The target, an SRPBCC family protein from Actinomycetes, had this sequence: MFTIESHVVIARAPEDVFRFVADQTNAPKWQSGLIEVRRLTPGPIGVGTEQAFVRRVAGRRFEARNRFVRFEPGRLVAFEINDGSISGDVEYRVEPHSAGTLLTCVMRMTTHGLTRLAEPILRRAIEREVRQSDPELVAILESEAESSAGLASAA

The starting binder, a nanobody of 122 residues, had this one: QVQLQESGGGLVQAGGSLRLSCAASGNTSPIYVMGWYRQAPGKEREFVASITRRGTTYYADSVKGRFTISRDNAKNTVYLQMNSLKPEDTAVYYCAVRVILWDGPLEATTYWGQGTQVTVSS

This is the structural model for those sequences.
Amino acid sequence: MFTIESHVVIARAPEDVFRFVADQTNAPKWQSGLIEVRRLTPGPIGVGTEQAFVRRVAGRRFEARNRFVRFEPGRLVAFEINDGSISGDVEYRVEPHSAGTLLTCVMRMTTHGLTRLAEPILRRAIEREVRQSDPELVAILESEAESSAGLASAA
Amino acid sequence: QVQLQESGGGLVQAGGSLRLSCAASGNTSPIYVMGWYRQAPGKEREFVASITRRGTTYYADSVKGRFTISRDNAKNTVYLQMNSLKPEDTAVYYCAVRVILWDGPLEATTYWGQGTQVTVSS
Repeated sequence: MFTIESHVVIARAPEDVFRFVADQTNAPKWQSGLIEVRRLTPGPIGVGTEQAFVRRVAGRRFEARNRFVRFEPGRLVAFEINDGSISGDVEYRVEPHSAGTLLTCVMRMTTHGLTRLAEPILRRAIEREVRQSDPELVAILESEAESSAGLASAA
Repeated sequence: QVQLQESGGGLVQAGGSLRLSCAASGNTSPIYVMGWYRQAPGKEREFVASITRRGTTYYADSVKGRFTISRDNAKNTVYLQMNSLKPEDTAVYYCAVRVILWDGPLEATTYWGQGTQVTVSS
């Protein structure tokens, strides 16, 4: 089992950050390697919401399902992953910050069977993905606010 | 430290065009947003355009359809093509870039250029 934790500050109101992140159909806009996310369950986002995640890995398309297991409107959303080889939990939490919002992501992942032998490689690959994706998330949320308001960004 | 070098400003008649460039140097951290801001005399600095590392673009309403932002990630350079210029576009134009410092504060750091004057005569 391994844990990856990331923190970013976004010059945007917490409710706006949460709304964008909690709607996982936005994830392909900022997560590299993610082609598409489709909502599989009807109704408002909440515990039990399921989504199909489609990724491209080595030129091939893979689809996995994720399910929301914790949901605190405006504050926290968490979903679990299980494909038999890897199981895990991903949590996004927003908190007010003097410069806008502190977004925290915690990924708790467990490898099973033969995949345990590749765990150090998998951990590094996920860390690299987060480092590449988090800046794009910040860029999108801050740039949309600037474009809508016509204001210069806070320096 | 990131250093920004702007170029391409000047004097142009209304209806004319200018192309601004801004090259960033001195930092190994990825630049996730590059953009342009402007400040006319007696006014607050305002947003003009920005572009993300993946090429998503944003524009102020006052410049949509006339200005085009682009970037070259290999050169860490952002461009602003300004067409159909109007006297009200007269301002000092500032390049800005945002980076996340992995060993620094949790929030992004913005670096600003020195500015380049654009003057549009009637």

The modelled site centred on the target helix that includes Arg131 through Ser147. The binder's CDR1, CDR2 and neighbouring framework lay against this helix, with CDR2 also reaching the target's Trp30 and Ser32, while CDR3 extended from the helix to a target strand around Val9. Residues are numbered sequentially along each chain, not by an antibody scheme.

All structures and binding outcomes described here were computed, and none was measured. Each mutant was built on the best design so far, called the reference, and compared with it.

The first mutant carried A108S in CDR3, where Ala108 had no steady contact with the target. With this substitution, the binder formed a predicted interaction that about matched that of the reference, so alanine stayed. Ser108 only grazed the target's Glu142. Elsewhere, binder Leu106 gained contact with target Asp134, and binder Ser50 lost its hydrogen bond to target Ser143. The added hydroxyl probably had too little to engage.

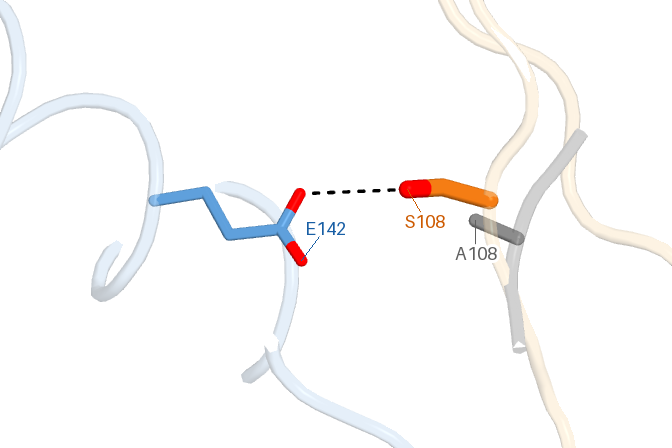
The A108S substitution is shown near target Glu142, with the old side chain in gray, the new one in orange and the target in blue. Here and below, any dashes link polar atoms that lie close in one sampled model; a bond that most other predictions lack is treated as absent in the text.

In CDR2, Y58D replaced a tyrosine that rested against the target's Ser143, Glu144 and Ser147. The substitution sharply reduced predicted affinity and was dropped. The mutant could not be placed reliably on the target, so its contacts were unknown. A likely explanation is that aspartate gave up the broad ring that had covered the helix, and its negative charge near target Glu144 may have added to the cost.

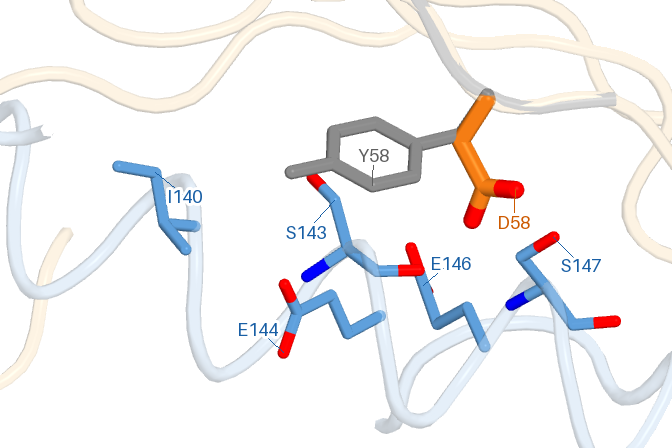
Y58D is laid onto the reference pose, beside target Ile140, Ser143, Glu144, Glu146 and Ser147.

S50G removed the side chain of CDR2's Ser50, which had formed a hydrogen bond with target Ser143. There was reason to expect much weaker binding, and the reference stood. No dependable binding arrangement emerged. The same hydrogen bond had vanished without penalty in the A108S mutant, so its loss may not be the whole story. Glycine also frees the backbone and could have loosened the base of CDR2.

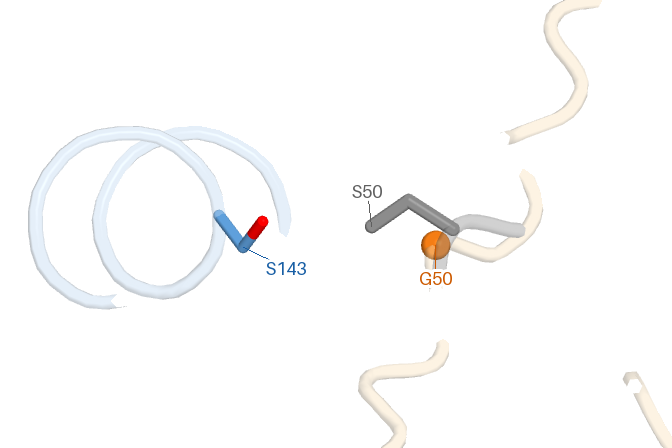
S50G is shown with target Ser143.

Next came T52H, at a CDR2 threonine that hydrogen-bonded to target Glu136 and lay against both that residue and Ala139. Carrying T52H, the binder formed a modelled interaction far weaker than that of the reference, and threonine was retained. The mutant's position on the target was uncertain. Plausibly, an imidazole ring was too bulky for a spot where a small hydroxyl-bearing side chain had sat close to the helix.

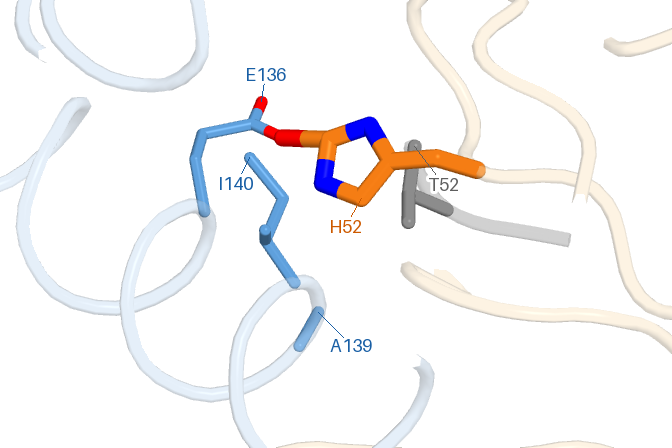
T52H is shown with target Glu136, Ala139 and Ile140.

R54H changed the CDR2 arginine that donated a hydrogen bond to the backbone of target Trp30 and touched target Ser32 and Glu136. The substitution greatly reduced computed affinity and was not kept. No trustworthy pose was available to inspect. Histidine is shorter than arginine and mostly uncharged, so it may have lacked both the reach and the positive charge that suited the surroundings of Glu136.

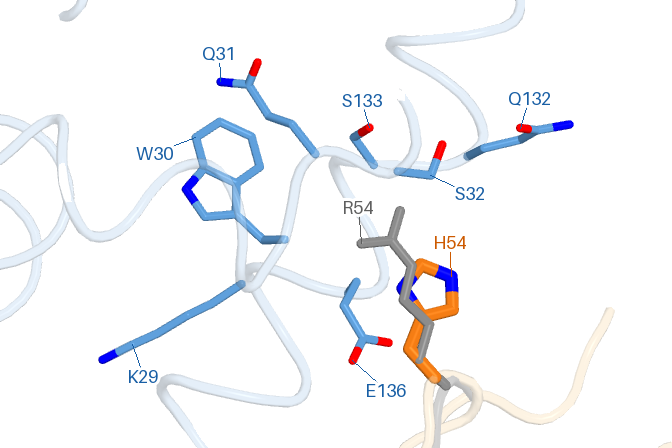
R54H is shown with the target's Lys29 to Ser32 segment, Gln132, Ser133 and Glu136.

In CDR1, P30N replaced a proline that made no lasting contact with the target. The prediction gave reason to expect stronger binding, and this mutant became the reference. Binder Asn30 made no lasting contact either, so the contacts did not explain the gain. One possibility is that removing proline's backbone constraint let the loop settle more favorably.

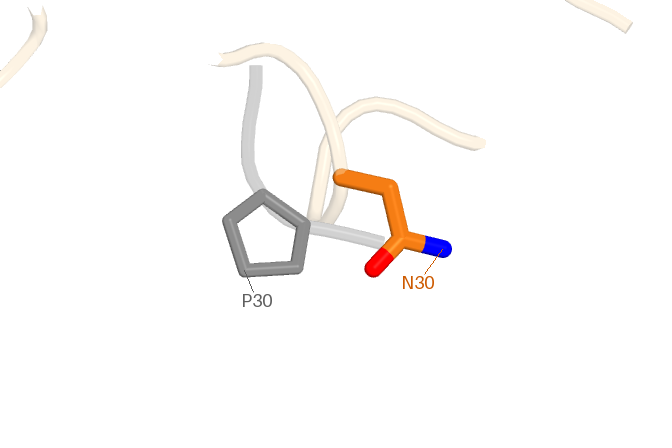
P30N is shown with no target residue close enough to be drawn.

E107L was then made in CDR3, where Glu107 lay against the target's Val9 and His97. With E107L, the binder's predicted interaction was weaker than that of the reference, so glutamate stayed. Leu107 still touched Val9 but no longer His97. Binder Leu106 also lost contact with target His7, while framework Phe47 gained one with target Gly150. Glutamate may have suited the polar His97 better than a purely hydrophobic side chain did.

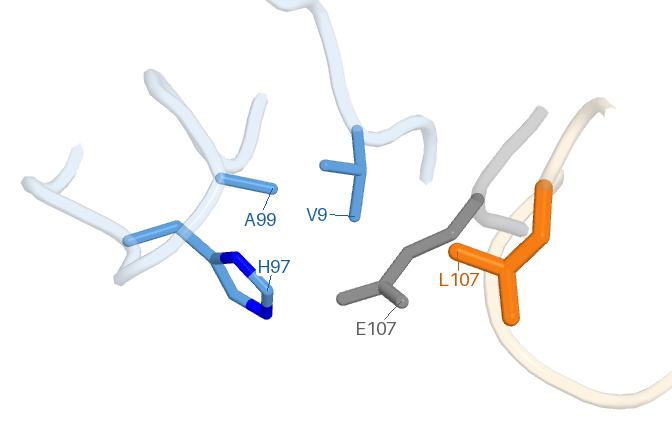
E107L is shown with target Val9, His97 and Ala99.

T56R altered a CDR2 threonine that only brushed target Glu136. The substitution enhanced predicted affinity and was carried forward alongside P30N. Arg56 lay against the target's Lys29 and Ile140, spanning two segments of the site. No salt bridge appeared for it, so the benefit probably came from a long side chain covering surface that threonine could not reach.

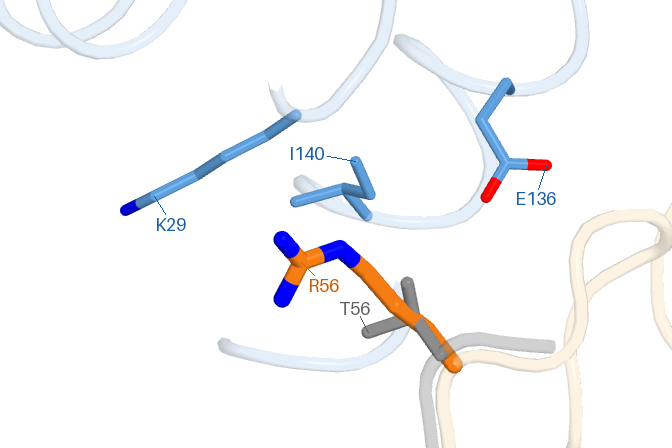
T56R is shown with target Lys29, Glu136 and Ile140.

Back in CDR1, V33N replaced a valine in marginal contact with target Ala139 and Ser143. Binding was expected to be stronger, and the substitution joined P30N and T56R in the reference. Asn33 sat against Ala139 and formed a hydrogen bond with Ser143, although binder Arg98 lost its salt bridge to target Glu142. An amide of roughly valine's size seems to have fitted better because it offered the serine hydroxyl a polar partner.

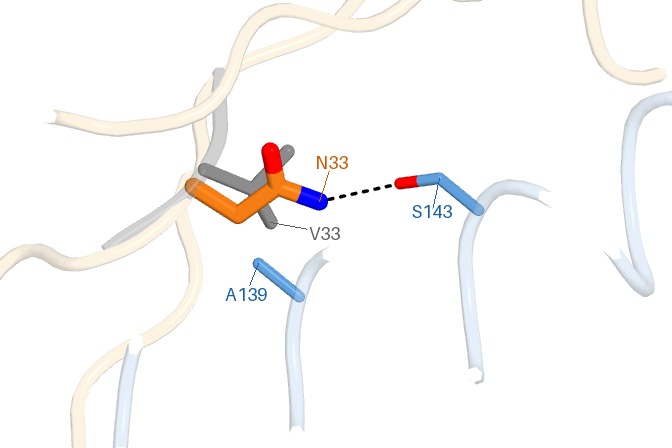
V33N is shown with target Ala139 and Ser143.

The next mutant carried R54K. In this reference, binder Arg54 hydrogen-bonded to the backbone of target Lys29, touched target Ser32 and Glu136, and bonded to Glu136 through its own backbone. Carrying R54K, the binder formed a computed interaction about equal to that of the reference, and arginine remained. Lys54 preserved the backbone hydrogen bond and the packing with Glu136 but lost the other contacts. Taken with R54H, this suggested that a flexible, positively charged side chain mattered more than arginine's particular hydrogen bond.

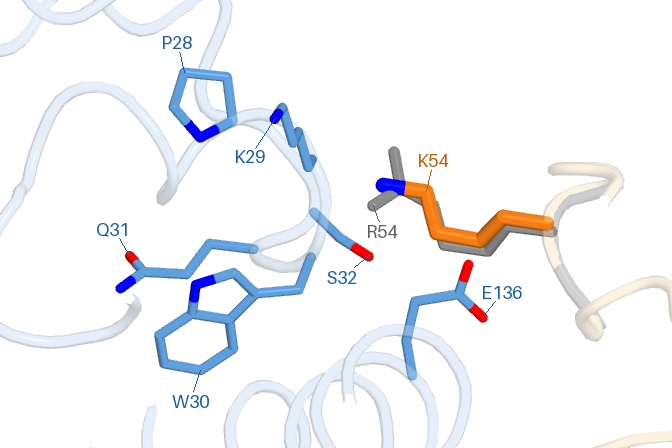
R54K is shown with the target's Pro28 to Ser32 segment and Glu136.

W102S exchanged a CDR3 tryptophan that leaned on the target's Val8, Arg131 and Pro135. The substitution was roughly neutral for predicted affinity and was not adopted. Ser102 had no persistent contact with the target, so the contacts alone did not account for this tolerance. Perhaps the ring had contributed little net binding energy, since a side chain can touch a surface without anchoring the complex.

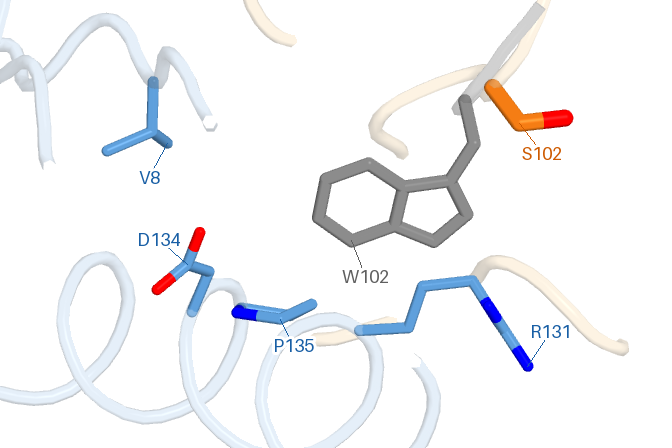
W102S is shown with target Val8, Arg131, Asp134 and Pro135.

Further along CDR3, L106K replaced a leucine resting on His7 and Val9 of the target strand. There was reason to expect binding that was neither appreciably stronger nor weaker, and the reference was unchanged. Lys106 touched His7 but not Val9. The hydrocarbon portion of lysine may have stood in adequately for leucine.

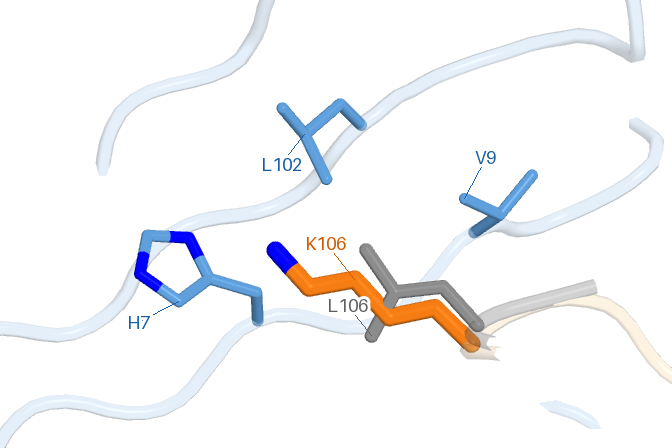
L106K is shown with target His7, Val9 and Leu102.

R98Y changed Arg98 of CDR3, which by then formed a salt bridge with target Glu146. Carrying R98Y, the binder had a far weaker predicted interaction than the reference, and the mutant was set aside. It adopted a different pose, with Tyr98 against target Pro135 and Val138. A neutral ring could not reproduce the charge pairing, which had probably helped to position the binder along the helix.

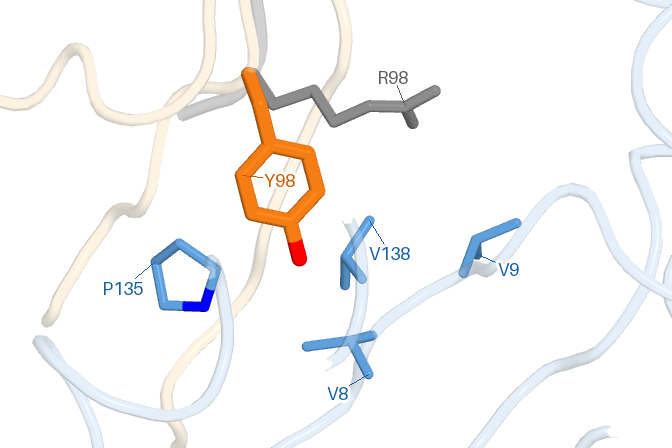
R98Y is shown with the reference binder laid onto the mutant's pose, near target Val8, Val9, Pro135 and Val138.

R98E put glutamate in place of the same arginine, the partner of target Glu146. This substitution severely reduced modelled affinity and was discarded. No reliable pose was found. Repulsion from the target's Glu142 and Glu146 was plausible, but since neutral tyrosine had also fared badly, loss of the positive charge was the simpler shared explanation.

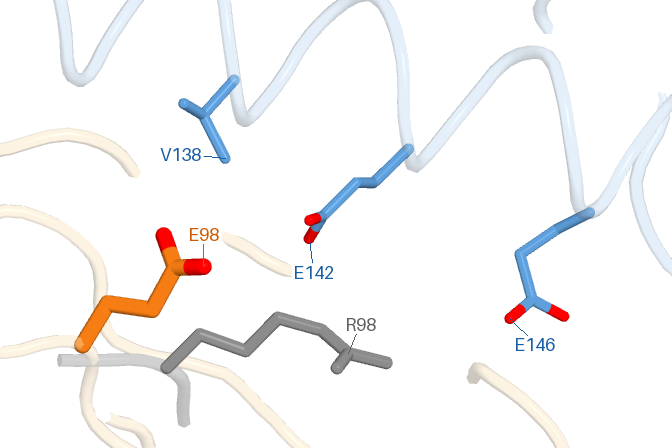
R98E is shown with target Val138, Glu142 and Glu146.

Y58P replaced the CDR2 tyrosine that, in this reference, covered target Ile140, Ser143 and Glu144. Binding was expected to be much weaker, and tyrosine stayed. The mutant had no well-defined position on the target. Like aspartate, proline removed the aromatic ring, which pointed to lost packing as the common cause, and it may also have distorted the backbone.

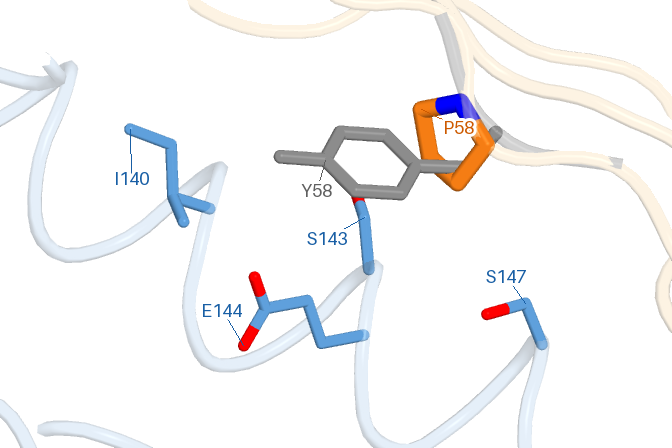
Y58P is laid onto the reference pose, beside target Ile140, Ser143, Glu144 and Ser147.

The best design overall combined P30N, V33N and T56R. It had a confidently modelled interface and was predicted to bind far better than the starting nanobody. Its sequence was: QVQLQESGGGLVQAGGSLRLSCAASGNTSNIYNMGWYRQAPGKEREFVASITRRGRTYYADSVKGRFTISRDNAKNTVYLQMNSLKPEDTAVYYCAVRVILWDGPLEATTYWGQGTQVTVSS

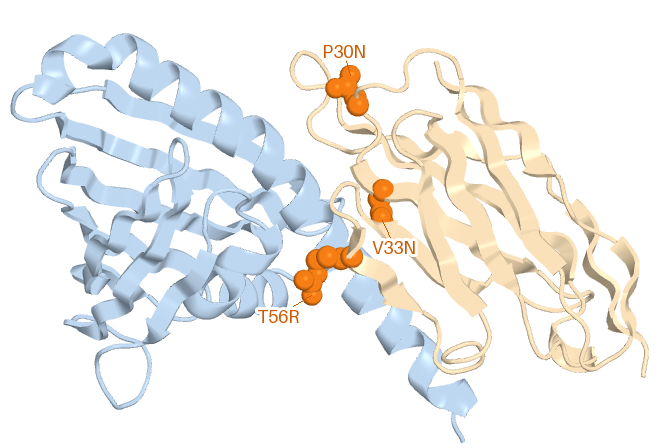
The whole final complex is shown with the target in pale blue, the binder in pale orange and the side chains changed by P30N, V33N and T56R as orange spheres.

Against this target, the predictions favored a binder that gripped the helix through CDR2 and Arg98. They preferred an aromatic ring at binder position 58 over target Ile140, Ser143 and Glu144, and small hydroxyl side chains at 50 and 52 facing target Ser143 and Glu136. They also preferred positive charges near the helix's glutamates, with arginine or lysine at 54 beside Glu136 and arginine at 98 paired with Glu146. Predicted gains came from a long side chain at 56 reaching target Lys29 and Ile140, a compact amide at 33 bonding to target Ser143, and, for reasons the contacts left open, asparagine at 30. Binder Tyr32, Tyr37, Phe47 and Ile100 also lined the helix, but their importance was untested.

The predictions argued against removing the ring at 58, placing glycine at 50 or histidine at 52 or 54, giving up the positive charge at 98 and, less strongly, trading glutamate for leucine at 107. Binder positions 102, 106 and 108 each tolerated the one substitution tried, without predicted benefit.